User: The target is small ubiquitin-related modifier (SUMO) from Digenea, possibly just one domain of it: MADSANKEAPSEHINIKVQGQEGSIIHFKIRKNTPLRKLMLAYCERLGLKQPSVRFIFDGNSVHETDTPASLEMEENDTIEVFQTQTGGL

The starting binder is a nanobody: EVQLVESGGGVVQPGGSLRLSCAASGFVFYIQIEYWYRQAAGIERELIASIIDEEISAYVDSVKGRFTISRDNSENTMYLQMNSLRAEDTGLYYCAALVGRSPYGFELYWGQGTLVTVSS

How does it sit on the target?

Advisor: It has no reliably predicted position, so none of its contacts can be named with confidence. All structures and changes in binding discussed here are computed, not measured. Residues are numbered sequentially along each chain, without an antibody numbering scheme. Each mutant is built on and compared with the current lead, which at first is this starting design.

User: Binder replacement E55Q, in CDR2: good idea or bad idea for binding?

Advisor: Bad idea; predicted binding drops. Glutamine keeps roughly the shape of glutamate but removes its negative charge. The charge may therefore matter, although neither version settles into a pose that could show why.

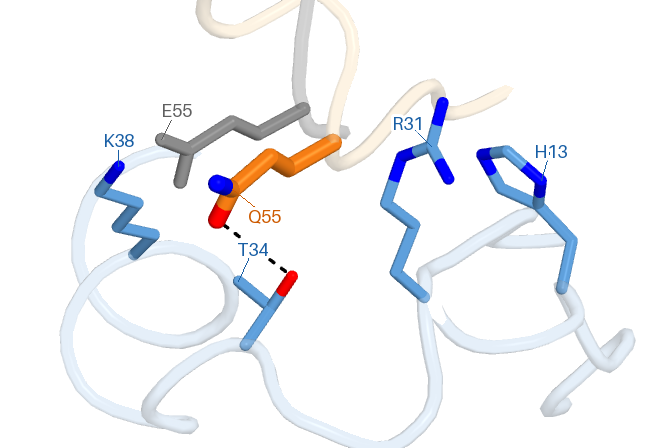
Binder E55Q, with the old side chain gray, the new one orange, and target H13, R31, T34 and K38 blue. Throughout, dashed lines are the polar contacts of just the one model drawn; the text goes by what most predictions agree on, which may be fewer bonds.

User: Does A58V, also in CDR2, raise, lower or preserve binding?

Advisor: It is predicted to lower it. A methyl group becomes a bulkier side chain that branches next to the backbone. The binder's placement stays uncertain, so no particular contact can be blamed.

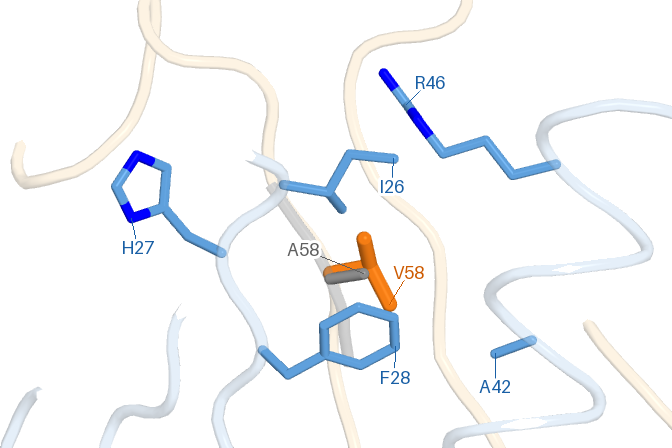
Binder A58V with target I26, H27, F28, A42 and R46.

User: Gain, loss or no change from E55Q together with Y59W?

Advisor: A predicted loss. This CDR2 pair removes a charge and enlarges an aromatic side chain, with no dependable pose before or after. E55Q is already unfavorable alone, so the tryptophan's own effect is unclear.

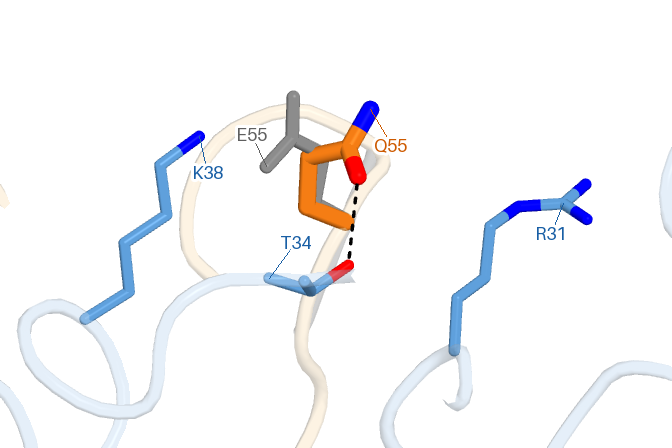
The binder's E55Q replacement with target R31, T34 and K38.

User: How would S57Y plus A58W change the binder's engagement with the target?

Advisor: They weaken the modelled engagement. Two small CDR2 neighbors become large aromatics. That much bulk could be hard to accommodate, but there is no trustworthy geometry to confirm it or to separate the two effects.

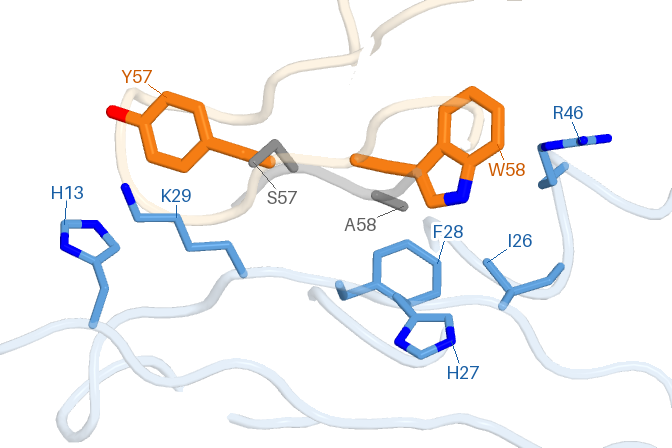
Binder S57Y and A58W with target residues including I26, H27, F28 and K29.

User: Does binding survive Y59H with L98H intact?

Advisor: No, it is expected to weaken. Histidine takes the place of a larger ring in CDR2 and of a hydrophobic side chain in CDR3. The complex remains poorly defined, and either replacement could be responsible.

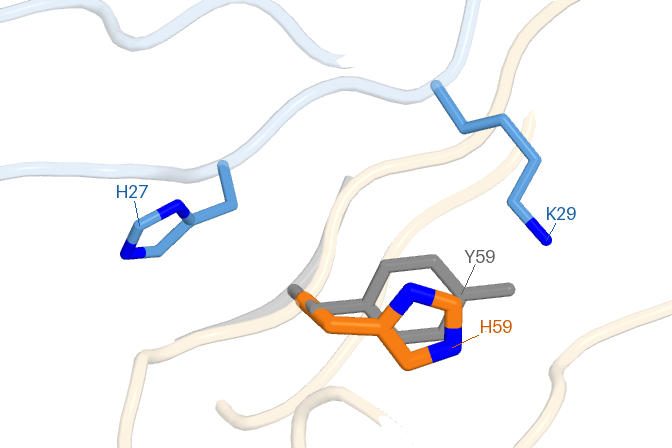
The binder's Y59H replacement with target H27 and K29.

User: Is Y59D on its own a good idea or a bad one?

Advisor: A bad one; computed affinity falls. A broad aromatic ring gives way to a short acid. All three mutants that remove this tyrosine fare worse, hinting that it is useful, though only this one isolates the position and none has a clear pose.

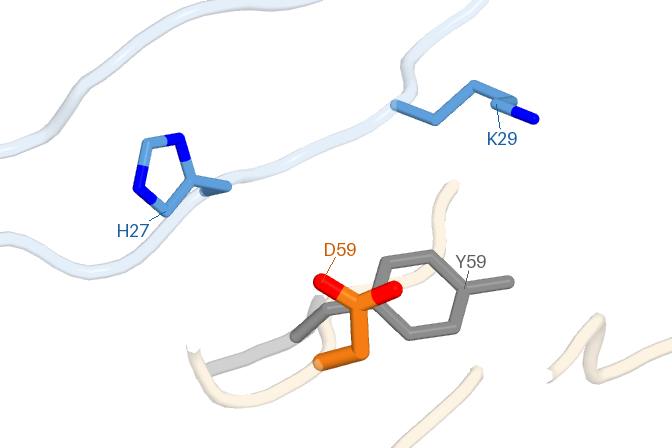
Binder Y59D with target H27 and K29.

User: Would Q32L, in CDR1, raise, lower or preserve binding?

Advisor: Lower it, according to the prediction. Leucine trades a polar amide for hydrocarbon of similar size. With neither version placed reliably, contacts offer no explanation.

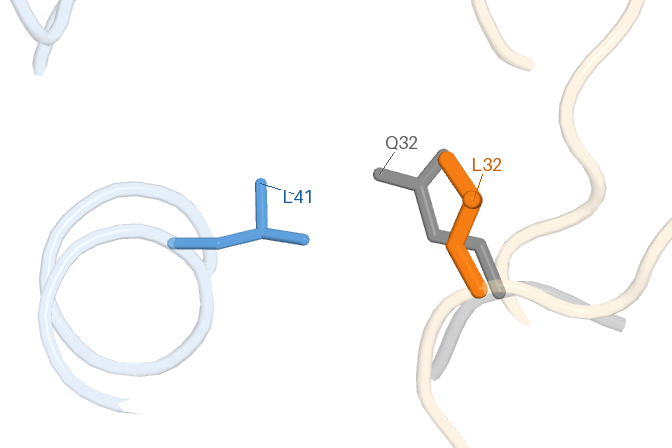
Binder Q32L with target L41.

User: And Q32F: gain, loss or no change?

Advisor: A computed loss, again without a settled pose. Both an aliphatic and an aromatic side chain fall short of glutamine, which suggests that extra hydrophobicity here does not help the starting design.

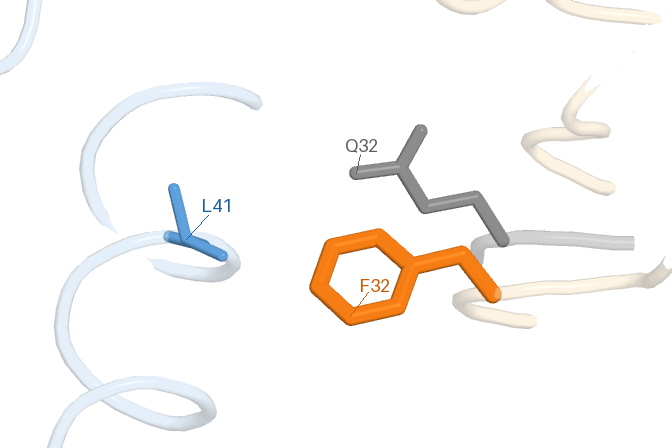
Binder Q32F with target L41.

User: What does I52V, in CDR2, do to engagement?

Advisor: It weakens predicted engagement. Valine keeps isoleucine's branching but is one carbon smaller. Some packing might be lost, within the binder or against the target, but the models are too uncertain to say.

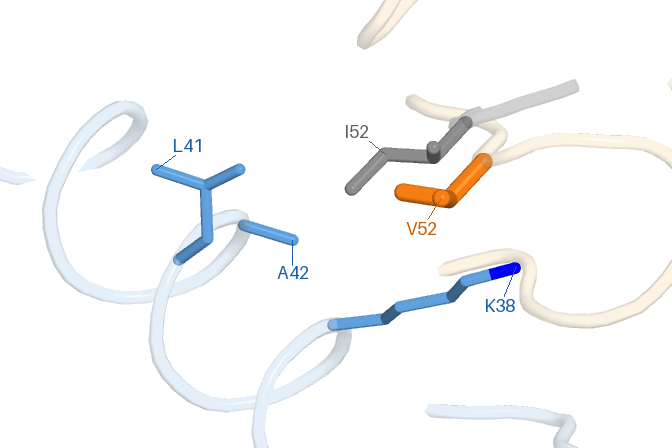
Binder I52V with target K38, L41 and A42.

User: Does binding come through E55L intact?

Advisor: No, modelled binding weakens. There are still no dependable contacts to compare, but leucine and glutamine both remove the charge and both do worse, pointing toward a preference for the acid. The starting design remains the current lead.

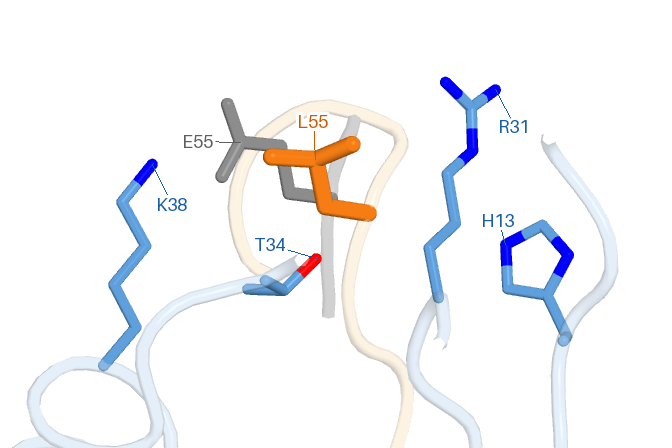
Binder E55L with target H13, R31, T34 and K38.

User: I56V, in CDR2: good idea or bad idea?

Advisor: Good idea; predicted affinity rises sharply, and this mutant becomes the current lead. Where the isoleucine version has no clear placement, this one has a defined pose, with binder V56 resting against target F28 and I30 on a strand and K38 on a helix.

Both side chains are hydrophobic and branched, so the likely difference is size. Valine may fit between strand and helix where one more carbon gets in the way, letting the neighboring binder backbone pair with the target strand.

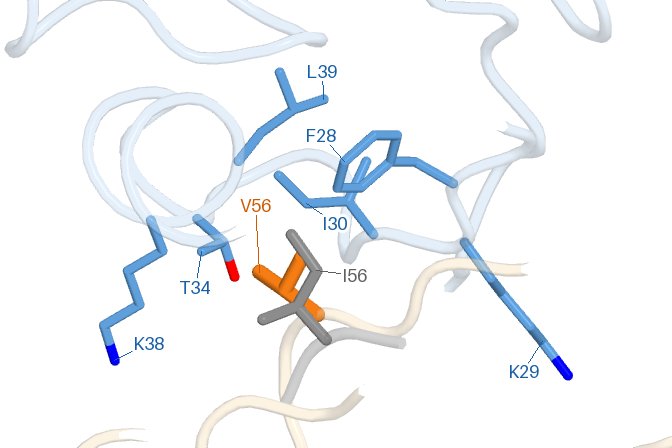
Binder I56V with target residues including F28, I30 and K38.

User: Does E55G raise, lower or preserve binding?

Advisor: It lowers predicted binding greatly. In the current lead, binder E55 forms a backbone-to-backbone hydrogen bond with target R31, touches and hydrogen-bonds to target T34, and makes a salt bridge with target K38. With glycine, the defined pose disappears. Losing the side chain probably removes an anchor while also making the backbone more flexible.

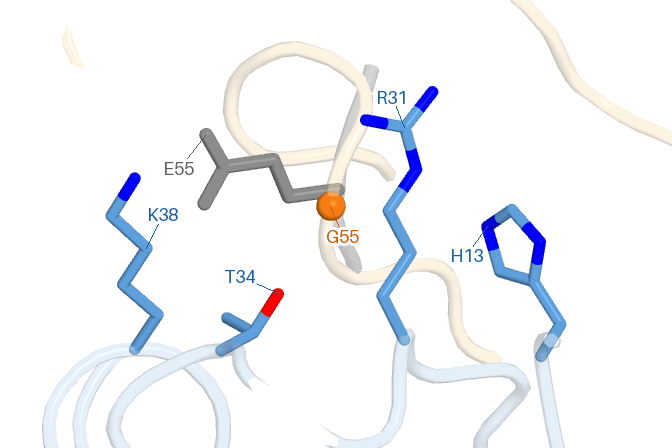
Binder E55G with target H13, R31, T34 and K38.

User: Gain, loss or no change from D53G, in the same loop?

Advisor: A predicted loss. Binder D53 also forms a salt bridge with target K38, whereas glycine makes no lasting contact. That lysine seems to favor acidic partners, although a looser loop could contribute too.

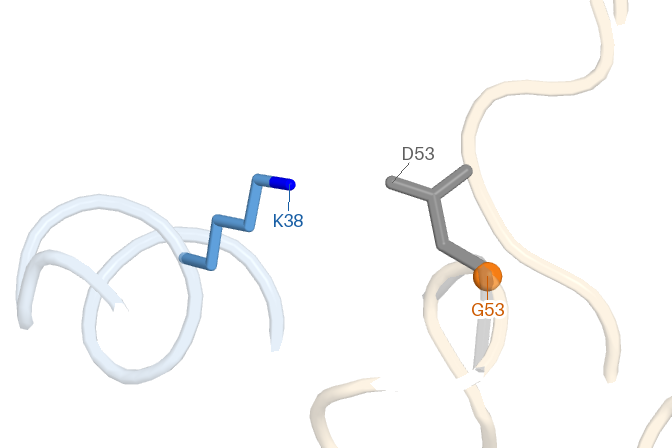
Binder D53G with target K38.

User: How would S57E change engagement?

Advisor: It strengthens modelled engagement and joins I56V in the current lead. Binder S57 already shares a backbone-to-backbone hydrogen bond with target K29. Glutamate keeps that bond and also lies against the lysine. Its longer reach plausibly supplies the gain, and the opposite charges may help, though no salt bridge is seen.

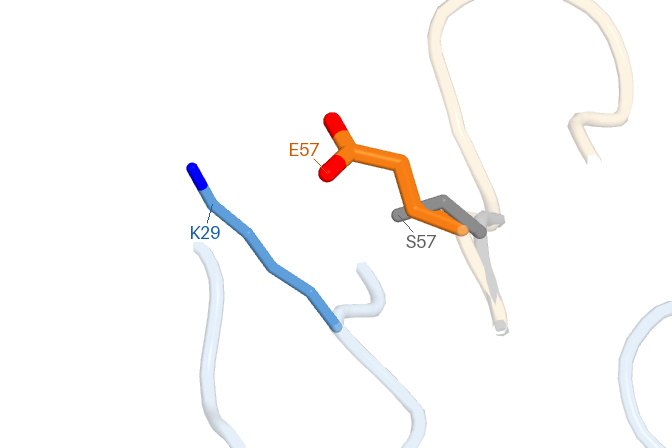
Binder S57E with target K29.

User: Does binding survive A58M intact?

Advisor: Yes, and it is predicted to improve, so A58M is carried forward. Alanine touches target F28 and has a backbone hydrogen bond with target R46. Methionine gives up that bond but spreads across target I26 and F28 on the strand and A42 and R46 on the helix.

Other contacts shift too. Binder Q32 now meets target L41, binder I33 meets target A42, and binder E54 gains a salt bridge with target R31, while binder I33 and L98 lose their packing against target E45. A flexible, unbranched chain may suit this surface better than valine or tryptophan. Those belong to mutants of the starting design, however, and tryptophan comes paired with S57Y, so the comparison is loose.

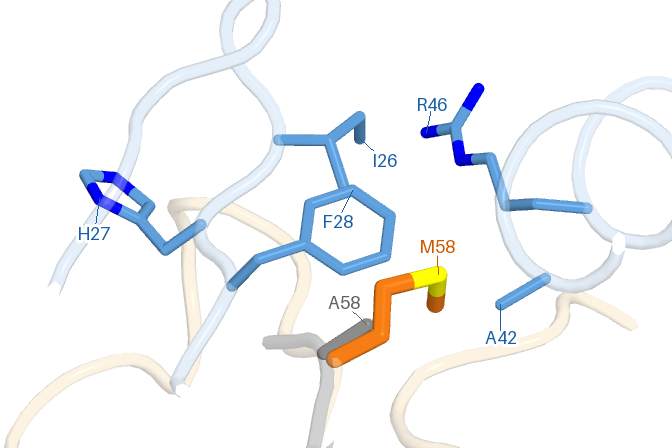
Binder A58M with target I26, H27, F28, A42 and R46.

User: P103S, in CDR3: good idea or bad idea?

Advisor: Neither, really. Predicted binding holds about steady. Neither proline nor serine keeps up a contact with the target, which probably explains the indifference. The current lead retains P103.

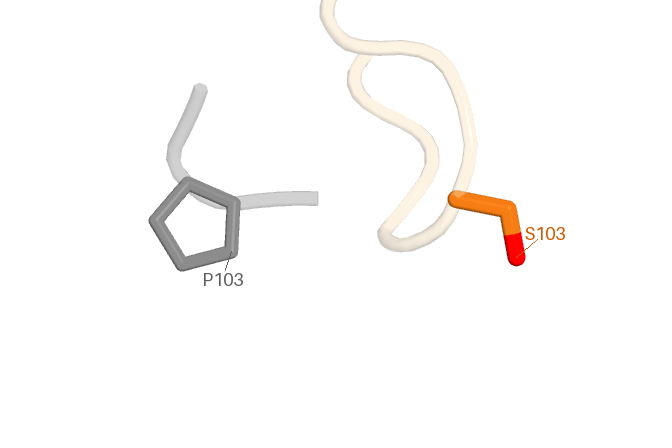
Binder P103S, with the old binder laid onto the new pose and no target residue near enough to draw.

User: Would E55H raise, lower or preserve binding?

Advisor: It lowers computed binding by a wide margin. Histidine keeps the backbone bond with target R31 and still lies against target R31 and T34. It loses the hydrogen bond to T34 and both the packing and the salt bridge with target K38. The bridge from binder E54 to target R31 goes as well.

Glutamine, leucine, glycine and histidine all fall short here, so the simplest inference is that this position needs its carboxylate.

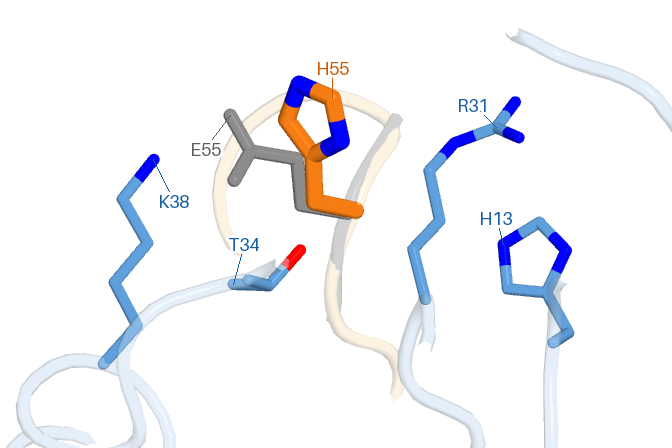
Binder E55H with target H13, R31, T34 and K38.

User: Gain, loss or no change from V56E?

Advisor: A large predicted loss. In the current lead, binder V56 nestles against target F28 and I30; with glutamate, the binder can no longer be placed reliably. Burying a longer, charged side chain against those hydrophobic residues is probably costly, even though acids suit the positions on either side.

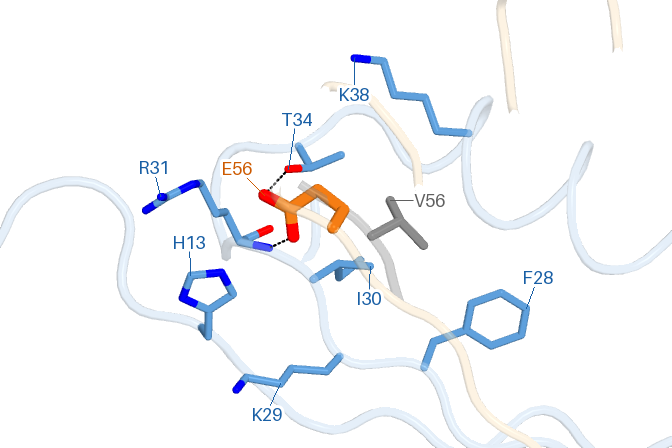
Binder V56E with target residues including F28, I30 and K38.

User: How would F29G in CDR1, together with L98K in CDR3, change engagement?

Advisor: They strengthen predicted engagement, and both enter the current lead. Binder position 29 has no persistent target contact as either phenylalanine or glycine. Binder L98 only grazes target E45, whereas K98 forms a salt bridge with it. Elsewhere, binder framework residue E46 gains a salt bridge with target R46, and binder M58 loses its contact with target A42.

Placing a positive charge opposite the helix's glutamate is a plausible source of the gain, but neither replacement appears alone, so the credit stays with the pair.

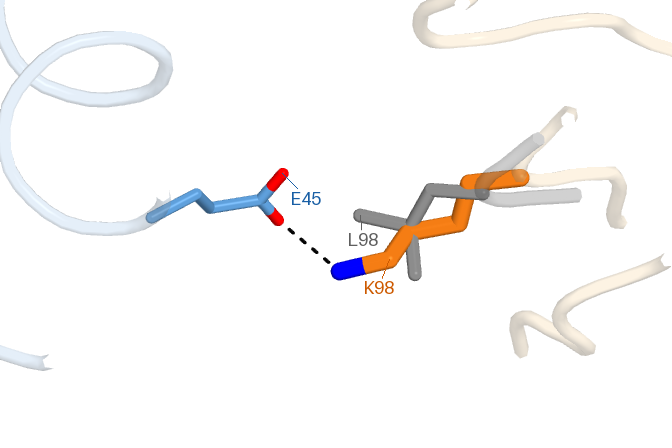
The binder's L98K replacement with target E45.

User: Which design comes out best overall?

Advisor: The one carrying F29G, I56V, S57E, A58M and L98K: EVQLVESGGGVVQPGGSLRLSCAASGFVGYIQIEYWYRQAAGIERELIASIIDEEVEMYVDSVKGRFTISRDNSENTMYLQMNSLRAEDTGLYYCAAKVGRSPYGFELYWGQGTLVTVSS

It is predicted to bind far better than the starting design, and its interface is modelled with confidence.

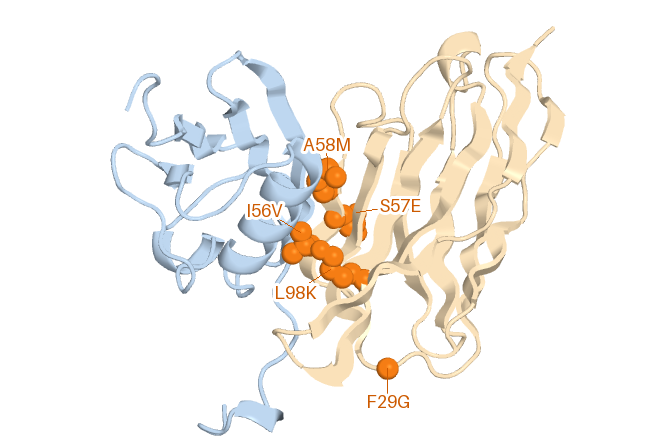
The whole final complex, with the target pale blue, the binder pale orange, and side chains that differ from the start as orange spheres.

User: What does this target want from a binder?

Advisor: The predictions favor a CDR2 that runs alongside the target's exposed strand, with binder E55, E57 and Y59 pairing backbone to backbone with target R31, K29 and H27, respectively. Between them, hydrophobic side chains face the surface where strand meets helix. Position 56 does best with a compact valine against target F28, I30 and K38, and position 58 with a long, flexible methionine against target I26, F28 and R46.

Around that core, the models favor complementary charges. Binder E54 pairs with target R31, binder E55 pairs with target K38, and binder E57 lies along target K29. Farther along the helix, binder K98 pairs with target E45 and binder E46 with target R46.

Supporting contacts come from binder I52, Q32 and I33, which rest on target K38, L41 and A42, respectively, and from binder Y35, which hydrogen-bonds to target E45. The framework takes part too: binder L47 and V60 meet target R46, binder D61 and K64 meet target H27, and K64 also reaches target N15.

The predictions argue most strongly against removing the acid at binder position 55, or putting glutamate or even the slightly larger isoleucine at 56. Glycine at 53 is also unfavorable. Shortening I52, replacing Y59 and making Q32 hydrophobic deserve caution, although that evidence comes from designs without a clear pose. Overall, they favor a closely sized hydrophobic center, held in register by backbone hydrogen bonds and bordered by charges opposite to the target's own.